The target is a response regulator receiver domain-containing protein from Desulfobaculum.

Target sequence: MHVLLVEDECITRECARLSLQDHGYTVTAVPNGHEAVELAKKSPWNIDVVFMDLQMPIMDGREAAKQLKNIPAAQDTPIVAVSACDTCDSQNCTQNGFAYCLAKPYNVLDLLRKLKEVFPSTHS

Starting binder sequence: SKEEEIEELLEQLRELRKHNRDFVEEVIEEYPGEEEEEEADRIVRENQEEYMRALREILEKLQEVEQQ

Folding the sequences together gives this model.
């Protein structure tokens, strides 16, 4: 299972990446949505899920998600909206075009639980 | 040497990661149910702040050594 983590704060990004790796996930971490889109253009795209921080100052994560959906390799990859807003629920997430959301601040348990929700397999 | 200093920092990083992973797994085992999620989250949140501080120190030292 390969996770793309899009997060602009370095220590938050590294903590999440290392924690997921230590629990058996393959992780690619990038600092912004532009880097995520560039990764999809450079194939091979082997990402099973994207965690997209919507609160990044340089590029709106909503714009990056739209661009990913226009790239054939990435268009079917589920995107989890990561937001510090208090309206991060399923209804707000659906209105913004994301099937999943994760509230900030999050810890490693929040990440692991979300991955089980996205991929409810028997060996998760 | 520079290479020896980097390897020592990488070993510290491996030990920090192992300790953190073992702690989180212990919490998962001790608090496995949905009704226990808030207590598990509280415990892990406190540990995660300490982990991030230690991680920051190691990563900053690695960056400094590599720039020598």
């Amino acid at each position: 299972m390969h996770v793309l983590l899009v997060e602009d704060e370095c220590i938050t990004r590294e903590c999440a990446r290392l924690s997921l790796q230590d629990h058996g996930y393959t992780v690619t971490a990038v600092p912004n949505g532009h880097e995520a889109v560039e990764l999809a253009k450079k194939s091979p795209w082997n990402i099973d899920v994207v965690f997209m921080d919507l609160q990044m100052p340089i590029m709106d994560g909503r714009e990056a998600a739209k661009q990913l959906k226009n790239i054939p390799a990435a268009q079917d990859t589920p995107i989890v909206a990561v937001s510090a807003c208090d309206t991060c629920d399923s209804q707000n997430c659906t209105q913004n075009g994301f099937a999943y959301c994760l509230a900030k601040p999050y810890n490693v348990l929040d990440l692991l639980r979300k991955l089980k929700e996205v991929f409810p397999s028997t060996h998760s | 040497s520079k290479e020896e200093e980097i390897e020592e920092l990488l070993e510290q990083l491996r030990e920090l990661r192992k300790h953190n992973r073992d702690f989180v797994e212990e919490v998962i085992e001790e608090y496995p149910g949905e009704e226990e999620e808030e207590e598990a989250d509280r415990i892990v949140r406190e540990n995660q702040e300490e982990y991030m501080r230690a991680l920051r120190e190691i990563l900053e030292k690695l960056q400094e050594v590599e720039q020598q």

Every structure and every change in binding described here is a computed prediction, and none has been checked by experiment.

## Candidate 1: E37F

Glu37, in the loop between the binder's two helices, rests against the target's Arg113. What does an aromatic ring do in its place?

The swap is predicted to impair binding. Phe37 touches target Leu109 as well as Arg113, and new contacts appear elsewhere, including a salt bridge from binder Arg45 to target Asp110. However, binder Asp41 loses its salt bridge to Arg113, and binder Leu59 leaves target Glu14. The extra packing probably fails to make up for weaker charge pairing around Arg113. The starting design remains the template, the best design so far.

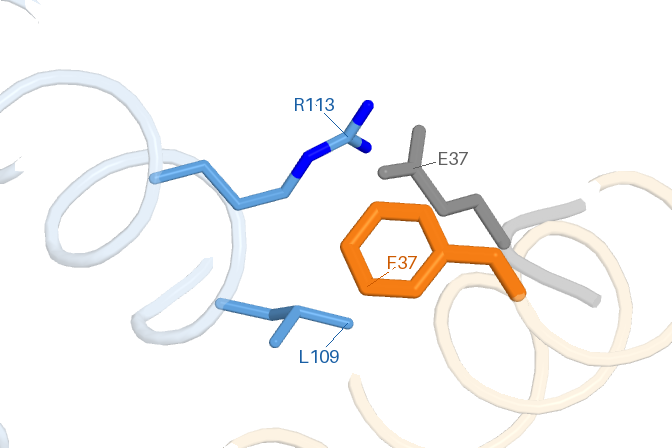
E37F beside target Leu109 and Arg113, with the old side chain in gray, the new one in orange and target residues in blue. Only one of the repeated predictions is pictured each time, with dashes for its possible hydrogen bonds; the description keeps to bonds found in a majority of the models.

## Candidate 2: D41N

On the binder's second helix, Asp41 forms a salt bridge with target Arg113 but also lies near the like-charged Asp110. How does a neutral amide compare?

D41N is predicted to be neutral and is not kept. Asn41 hydrogen-bonds to Arg113. Giving up the salt bridge and relieving the repulsion may roughly cancel.

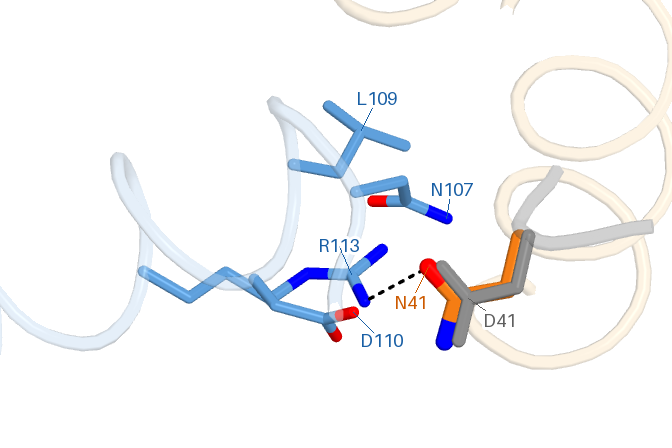
D41N with target Asn107, Leu109, Asp110 and Arg113.

## Candidate 3: R21K

Arg21, on the binder's first helix, lies against target Asp22 and hydrogen-bonds to its backbone. What happens when lysine supplies the positive charge?

This candidate is superior by the score and becomes the template. Lys21 gives up the backbone hydrogen bond but touches both Asp22 and His23 of the target. Its slimmer, unbranched side chain may settle against this pair more easily.

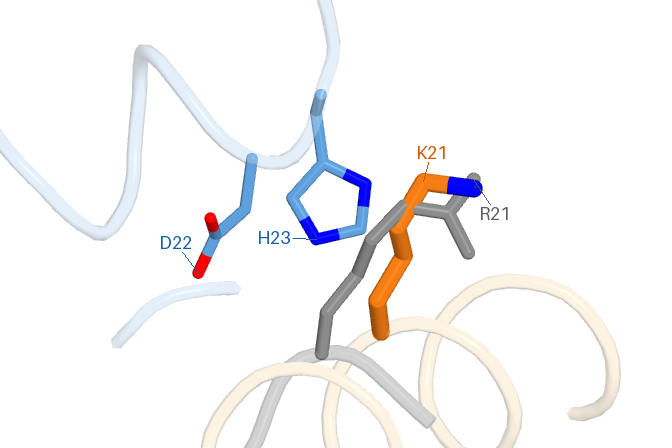
R21K with target Asp22 and His23.

## Candidate 4: Q48N

Gln48, on the binder's second helix, meets target Asn107. What follows from shortening it by one carbon?

The swap is predicted to be strongly deleterious. Asn48 still touches Asn107, and the backbone of binder Glu37 gains a hydrogen bond to target Arg113, so the contacts do not explain the loss. Perhaps the amide needs glutamine's reach to sit comfortably.

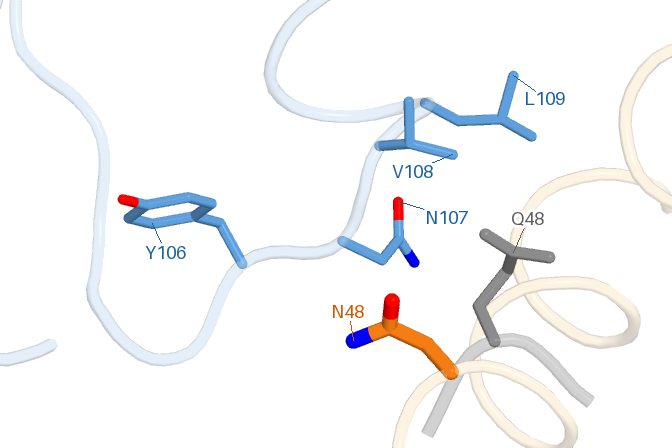
Q48N with target Tyr106, Asn107, Val108 and Leu109.

## Candidate 5: Y51H

In the current template, Tyr51 on the binder's second helix leans on target Val108. How does a smaller aromatic ring fare?

By the score, it is far inferior. His51 makes no consistent contact with the target. The smaller, more polar ring probably cannot cover the hydrophobic valine as tyrosine does.

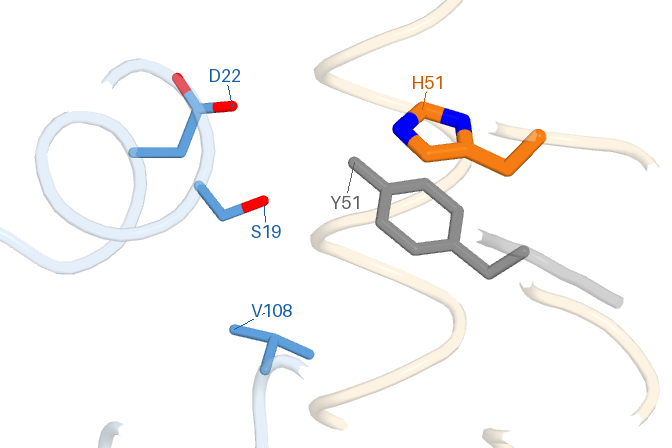
Y51H with target Ser19, Asp22 and Val108.

## Candidate 6: R17N

Arg17, on the binder's first helix, lies against target Leu18 and Asp22 and forms a salt bridge with the latter. What is the effect of a short, uncharged polar residue?

R17N is predicted to impair binding severely. The modelled complex is too uncertain for new contacts to be read from it. Asparagine presumably lacks both the length to cover Leu18 and the charge to pair with Asp22.

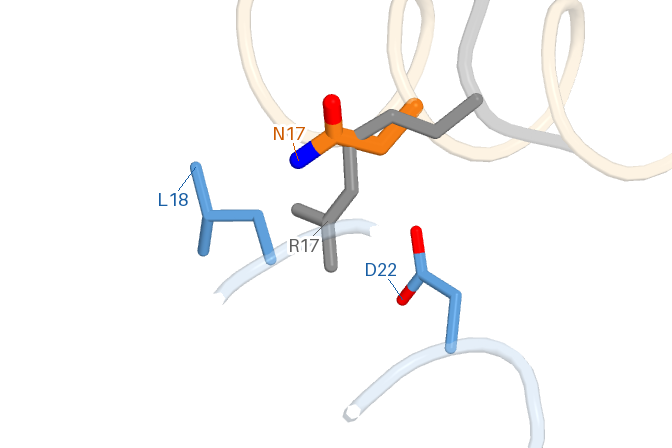
R17N with target Leu18 and Asp22.

## Candidate 7: N20D

Asn20, also on the binder's first helix, only grazes target Val108. What comes of turning its amide into an acid?

The change is predicted to be highly deleterious. Asp20 merely brushes target Ser19, and such faint contacts say little about why. A charge may be costly where the two proteins restrict its access to water, particularly with the target's acidic Asp22 in the neighborhood.

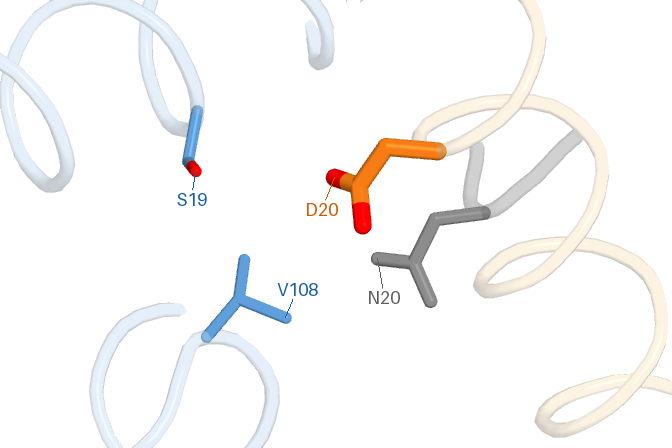
N20D with target Ser19 and Val108.

## Candidate 8: L55I

Leu55, on the binder's second helix, sits against target Cys15. Does it matter where this side chain branches?

It does: the candidate is markedly inferior by the score. Ile55 still meets Cys15, so no lost partner accounts for the drop. Isoleucine branches next to the backbone, which may spoil the local fit and suits a helix somewhat less well.

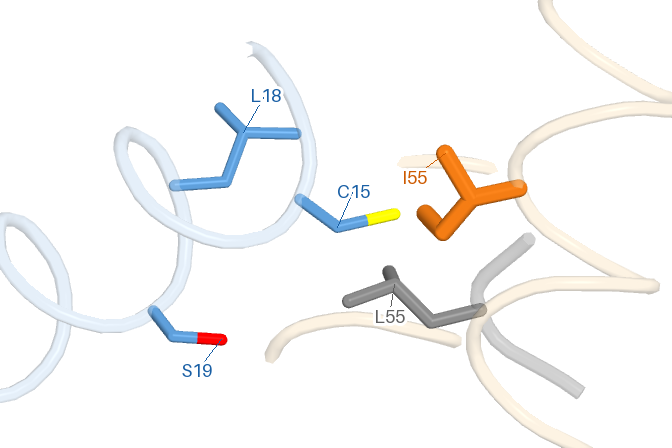
L55I with target Cys15, Leu18 and Ser19.

## Candidate 9: E25D

In the template, Glu25 on the binder's first helix makes only glancing contact with target His23. What does a shorter acid do?

The swap is predicted to leave binding about the same, so the template stands. Asp25 hydrogen-bonds to His23, and binder Gln48 gains a hydrogen bond to the backbone of target Tyr106. These bonds may simply replace equally good ones to water.

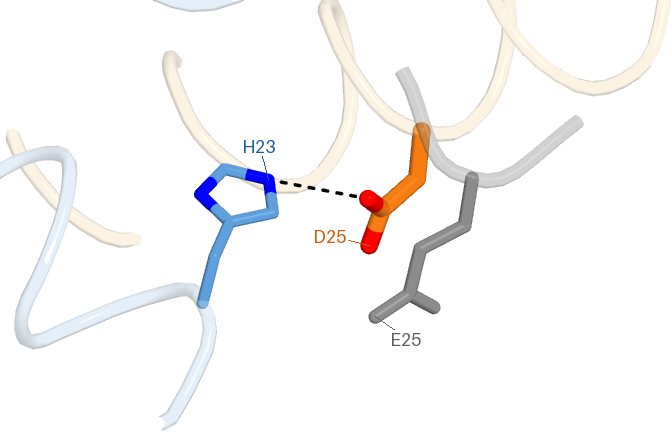
E25D with target His23.

## Candidate 10: R56L

Toward the end of the binder's second helix, Arg56 rests on target Ile11. How does leucine perform against this hydrophobic partner?

R56L is predicted to impair binding greatly. Leu56 keeps the Ile11 contact, while binder Gln48 and Leu55 pick up target Cys15 and Ile11, respectively. These gains do not explain the result. Arginine's charge may be what counts, since the target's Glu9 and Glu14 flank Ile11.

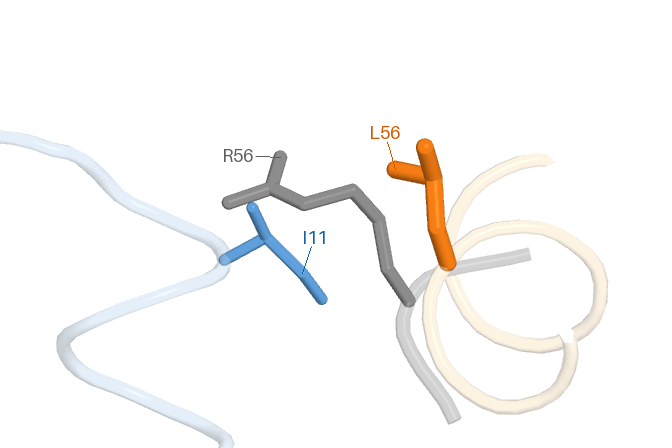
R56L with target Ile11, the old binder laid onto the new pose.

## Candidate 11: Q48Y

The template's Gln48 contacts target Asn107. What happens with a large aromatic side chain here?

The candidate is inferior by the score, though less so than Q48N. Tyr48 touches target Cys15, Asn107 and Val108 and hydrogen-bonds to the backbone of Ala16. Accommodating the rigid ring may cost more than these contacts return. Taken together, the two swaps suggest that glutamine's size and flexibility suit the site.

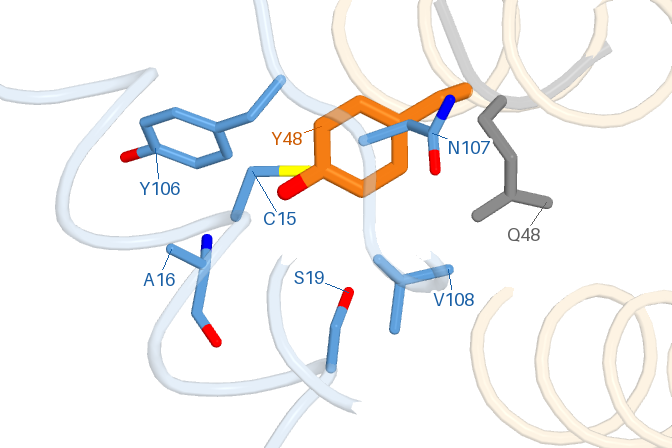
Q48Y with target Cys15, Ala16, Ser19, Tyr106, Asn107 and Val108, the old binder laid onto the new pose.

## Candidate 12: R17A

Binder Arg17 covers target Leu18 and pairs with Asp22. What if it is trimmed to alanine, a small residue that favors helices?

The swap is predicted to be severely deleterious, and again no reliable placement of the binder emerges. Alanine and asparagine differ in polarity and helix preference but give the same result, which points to the missing arginine as the likely cause.

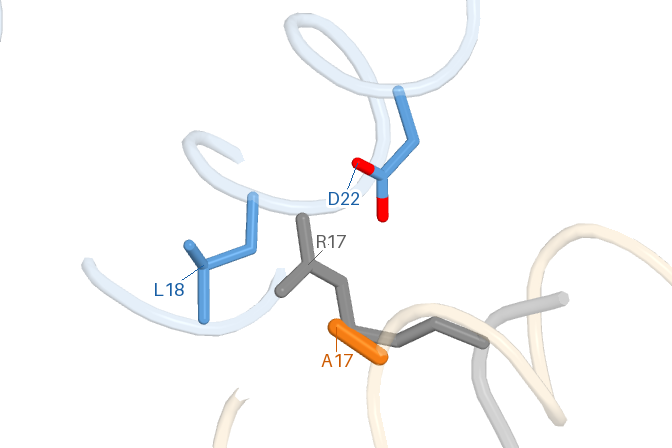
R17A with target Leu18 and Asp22.

## Candidate 13: R56M

Binder Arg56 lies against target Ile11. How does methionine, long and flexible but uncharged, serve there?

By the score, R56M is far inferior. Met56 still touches Ile11, just as leucine does. Since both hydrophobic replacements keep that contact and fare badly, the position probably needs arginine's charged, hydrogen-bonding tip.

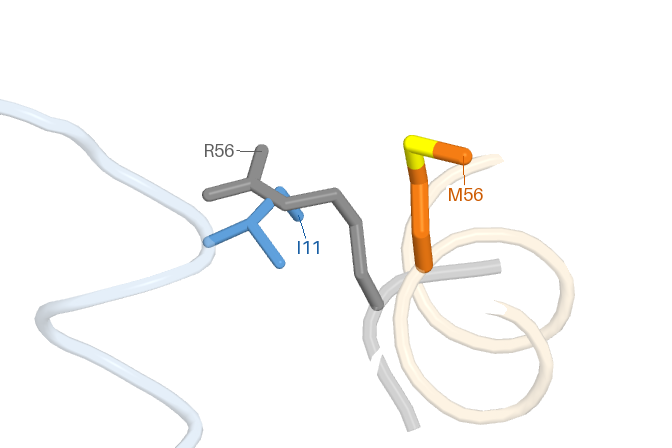
R56M with target Ile11, the old binder laid onto the new pose.

## Candidate 14: N20K

Binder Asn20 is at the very limit of contact with target Val108. What does a positive charge do here?

It is predicted to impair binding, although less than the negative charge does. Lys20 likewise only skims Val108, leaving no clear structural explanation. With both charges disfavored, a small neutral residue seems the better match beside this hydrophobic spot.

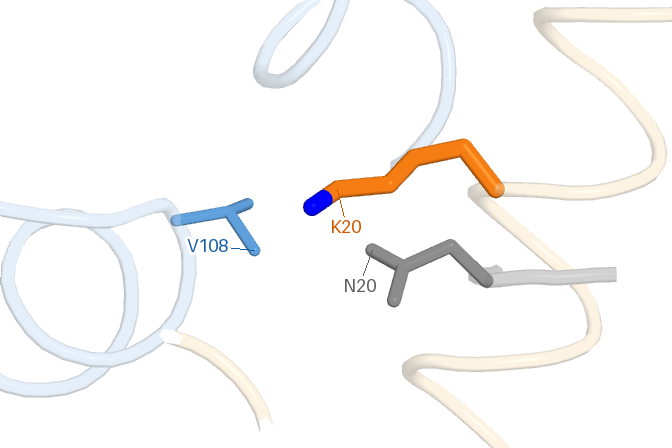
N20K with target Val108.

## Candidate 15: E34D

Glu34, in the binder's loop, has no lasting contact with the target. Does shortening this acid make a difference?

The swap is predicted to be beneficial and joins R21K in the template. Asp34 lies against target Arg113 and forms a salt bridge with it. The shorter side chain may hold its carboxylate in a better position, with less flexibility to lose on binding.

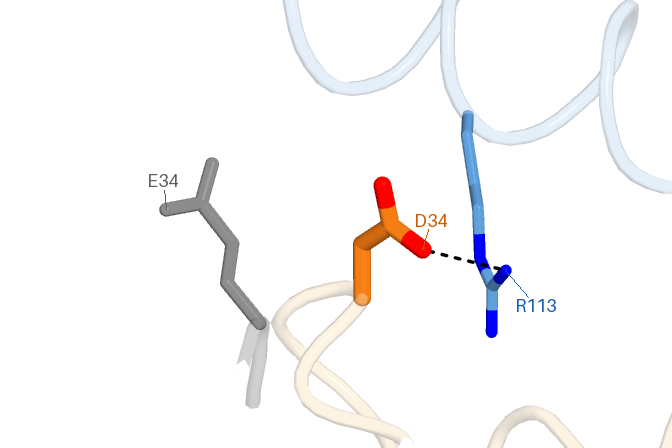
E34D with target Arg113.

## Candidate 16: E37F

In the template carrying R21K + E34D, loop residue Glu37 no longer touches the target consistently. How does phenylalanine fare in this setting?

This time it is predicted to be strongly deleterious. Phe37 again meets target Leu109 and Arg113, but the binder shifts. Its Ile28 leaves target Leu109, its Tyr51 leaves Val108, and its Pro32 loses a backbone hydrogen bond to Lys116. Binder Asp41 and Val44 gain contacts with target Asn107, but Asp41 also approaches the like-charged Asp110. The ring apparently wins its place by displacing more useful interactions, and the swap is dropped.

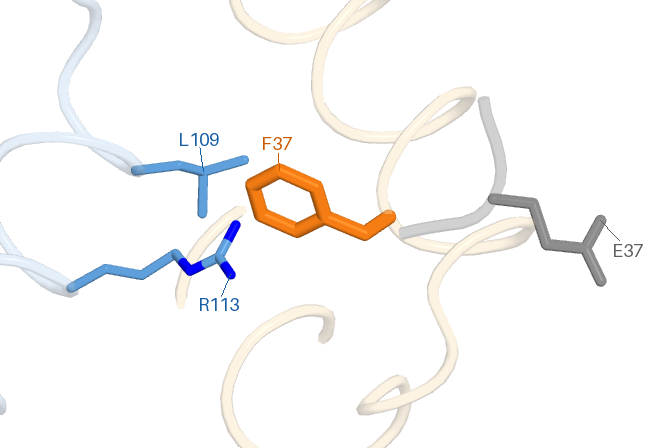
E37F with target Leu109 and Arg113, the old binder laid onto the new pose.

## What the predictions favor

The best design carries R21K + E34D. It is far superior to the start by the score, and its interface is predicted with confidence.

Final binder sequence: SKEEEIEELLEQLRELRKHNKDFVEEVIEEYPGDEEEEEADRIVRENQEEYMRALREILEKLQEVEQQ

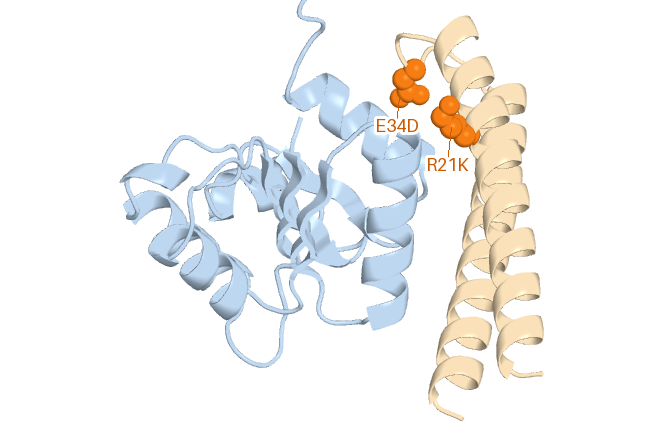
The whole final complex, with the target in pale blue, the binder in pale orange and the side chains that differ from the start as orange spheres.

The predictions favor a long, positive side chain at both ends of the target's helix running from Cys10 to His23. At one end, binder Arg17 covers Leu18 and pairs with Asp22, while lysine is preferred to arginine at binder position 21. At the other, binder Arg56 rests on Ile11 and, in the final model, forms a salt bridge with Glu9 and a hydrogen bond with Thr12. Between them, target Cys15 is better served by leucine than by isoleucine at binder position 55, with binder Leu59 packing alongside.

The target's Val108, Leu109 and Leu112 take hydrophobic cover from binder Val24, Val27, Ile28 and Tyr51, though only the tyrosine is tested here. Target Asn107 favors glutamine at binder position 48. Target Arg113 favors acids in the binder's loop, where Asp34 and Glu36 pair with it, and target Asp110 pairs with binder Arg45. Binder positions 25 and 41 tolerate the conservative swaps tried.

The predictions argue against short neutral residues at binder position 17, either charge at 20, phenylalanine at 37, asparagine or tyrosine at 48, histidine at 51 and hydrophobic replacements at 56. Extra contacts alone are a poor guide: on this target, the favored swaps keep a charge and adjust the side chain that carries it.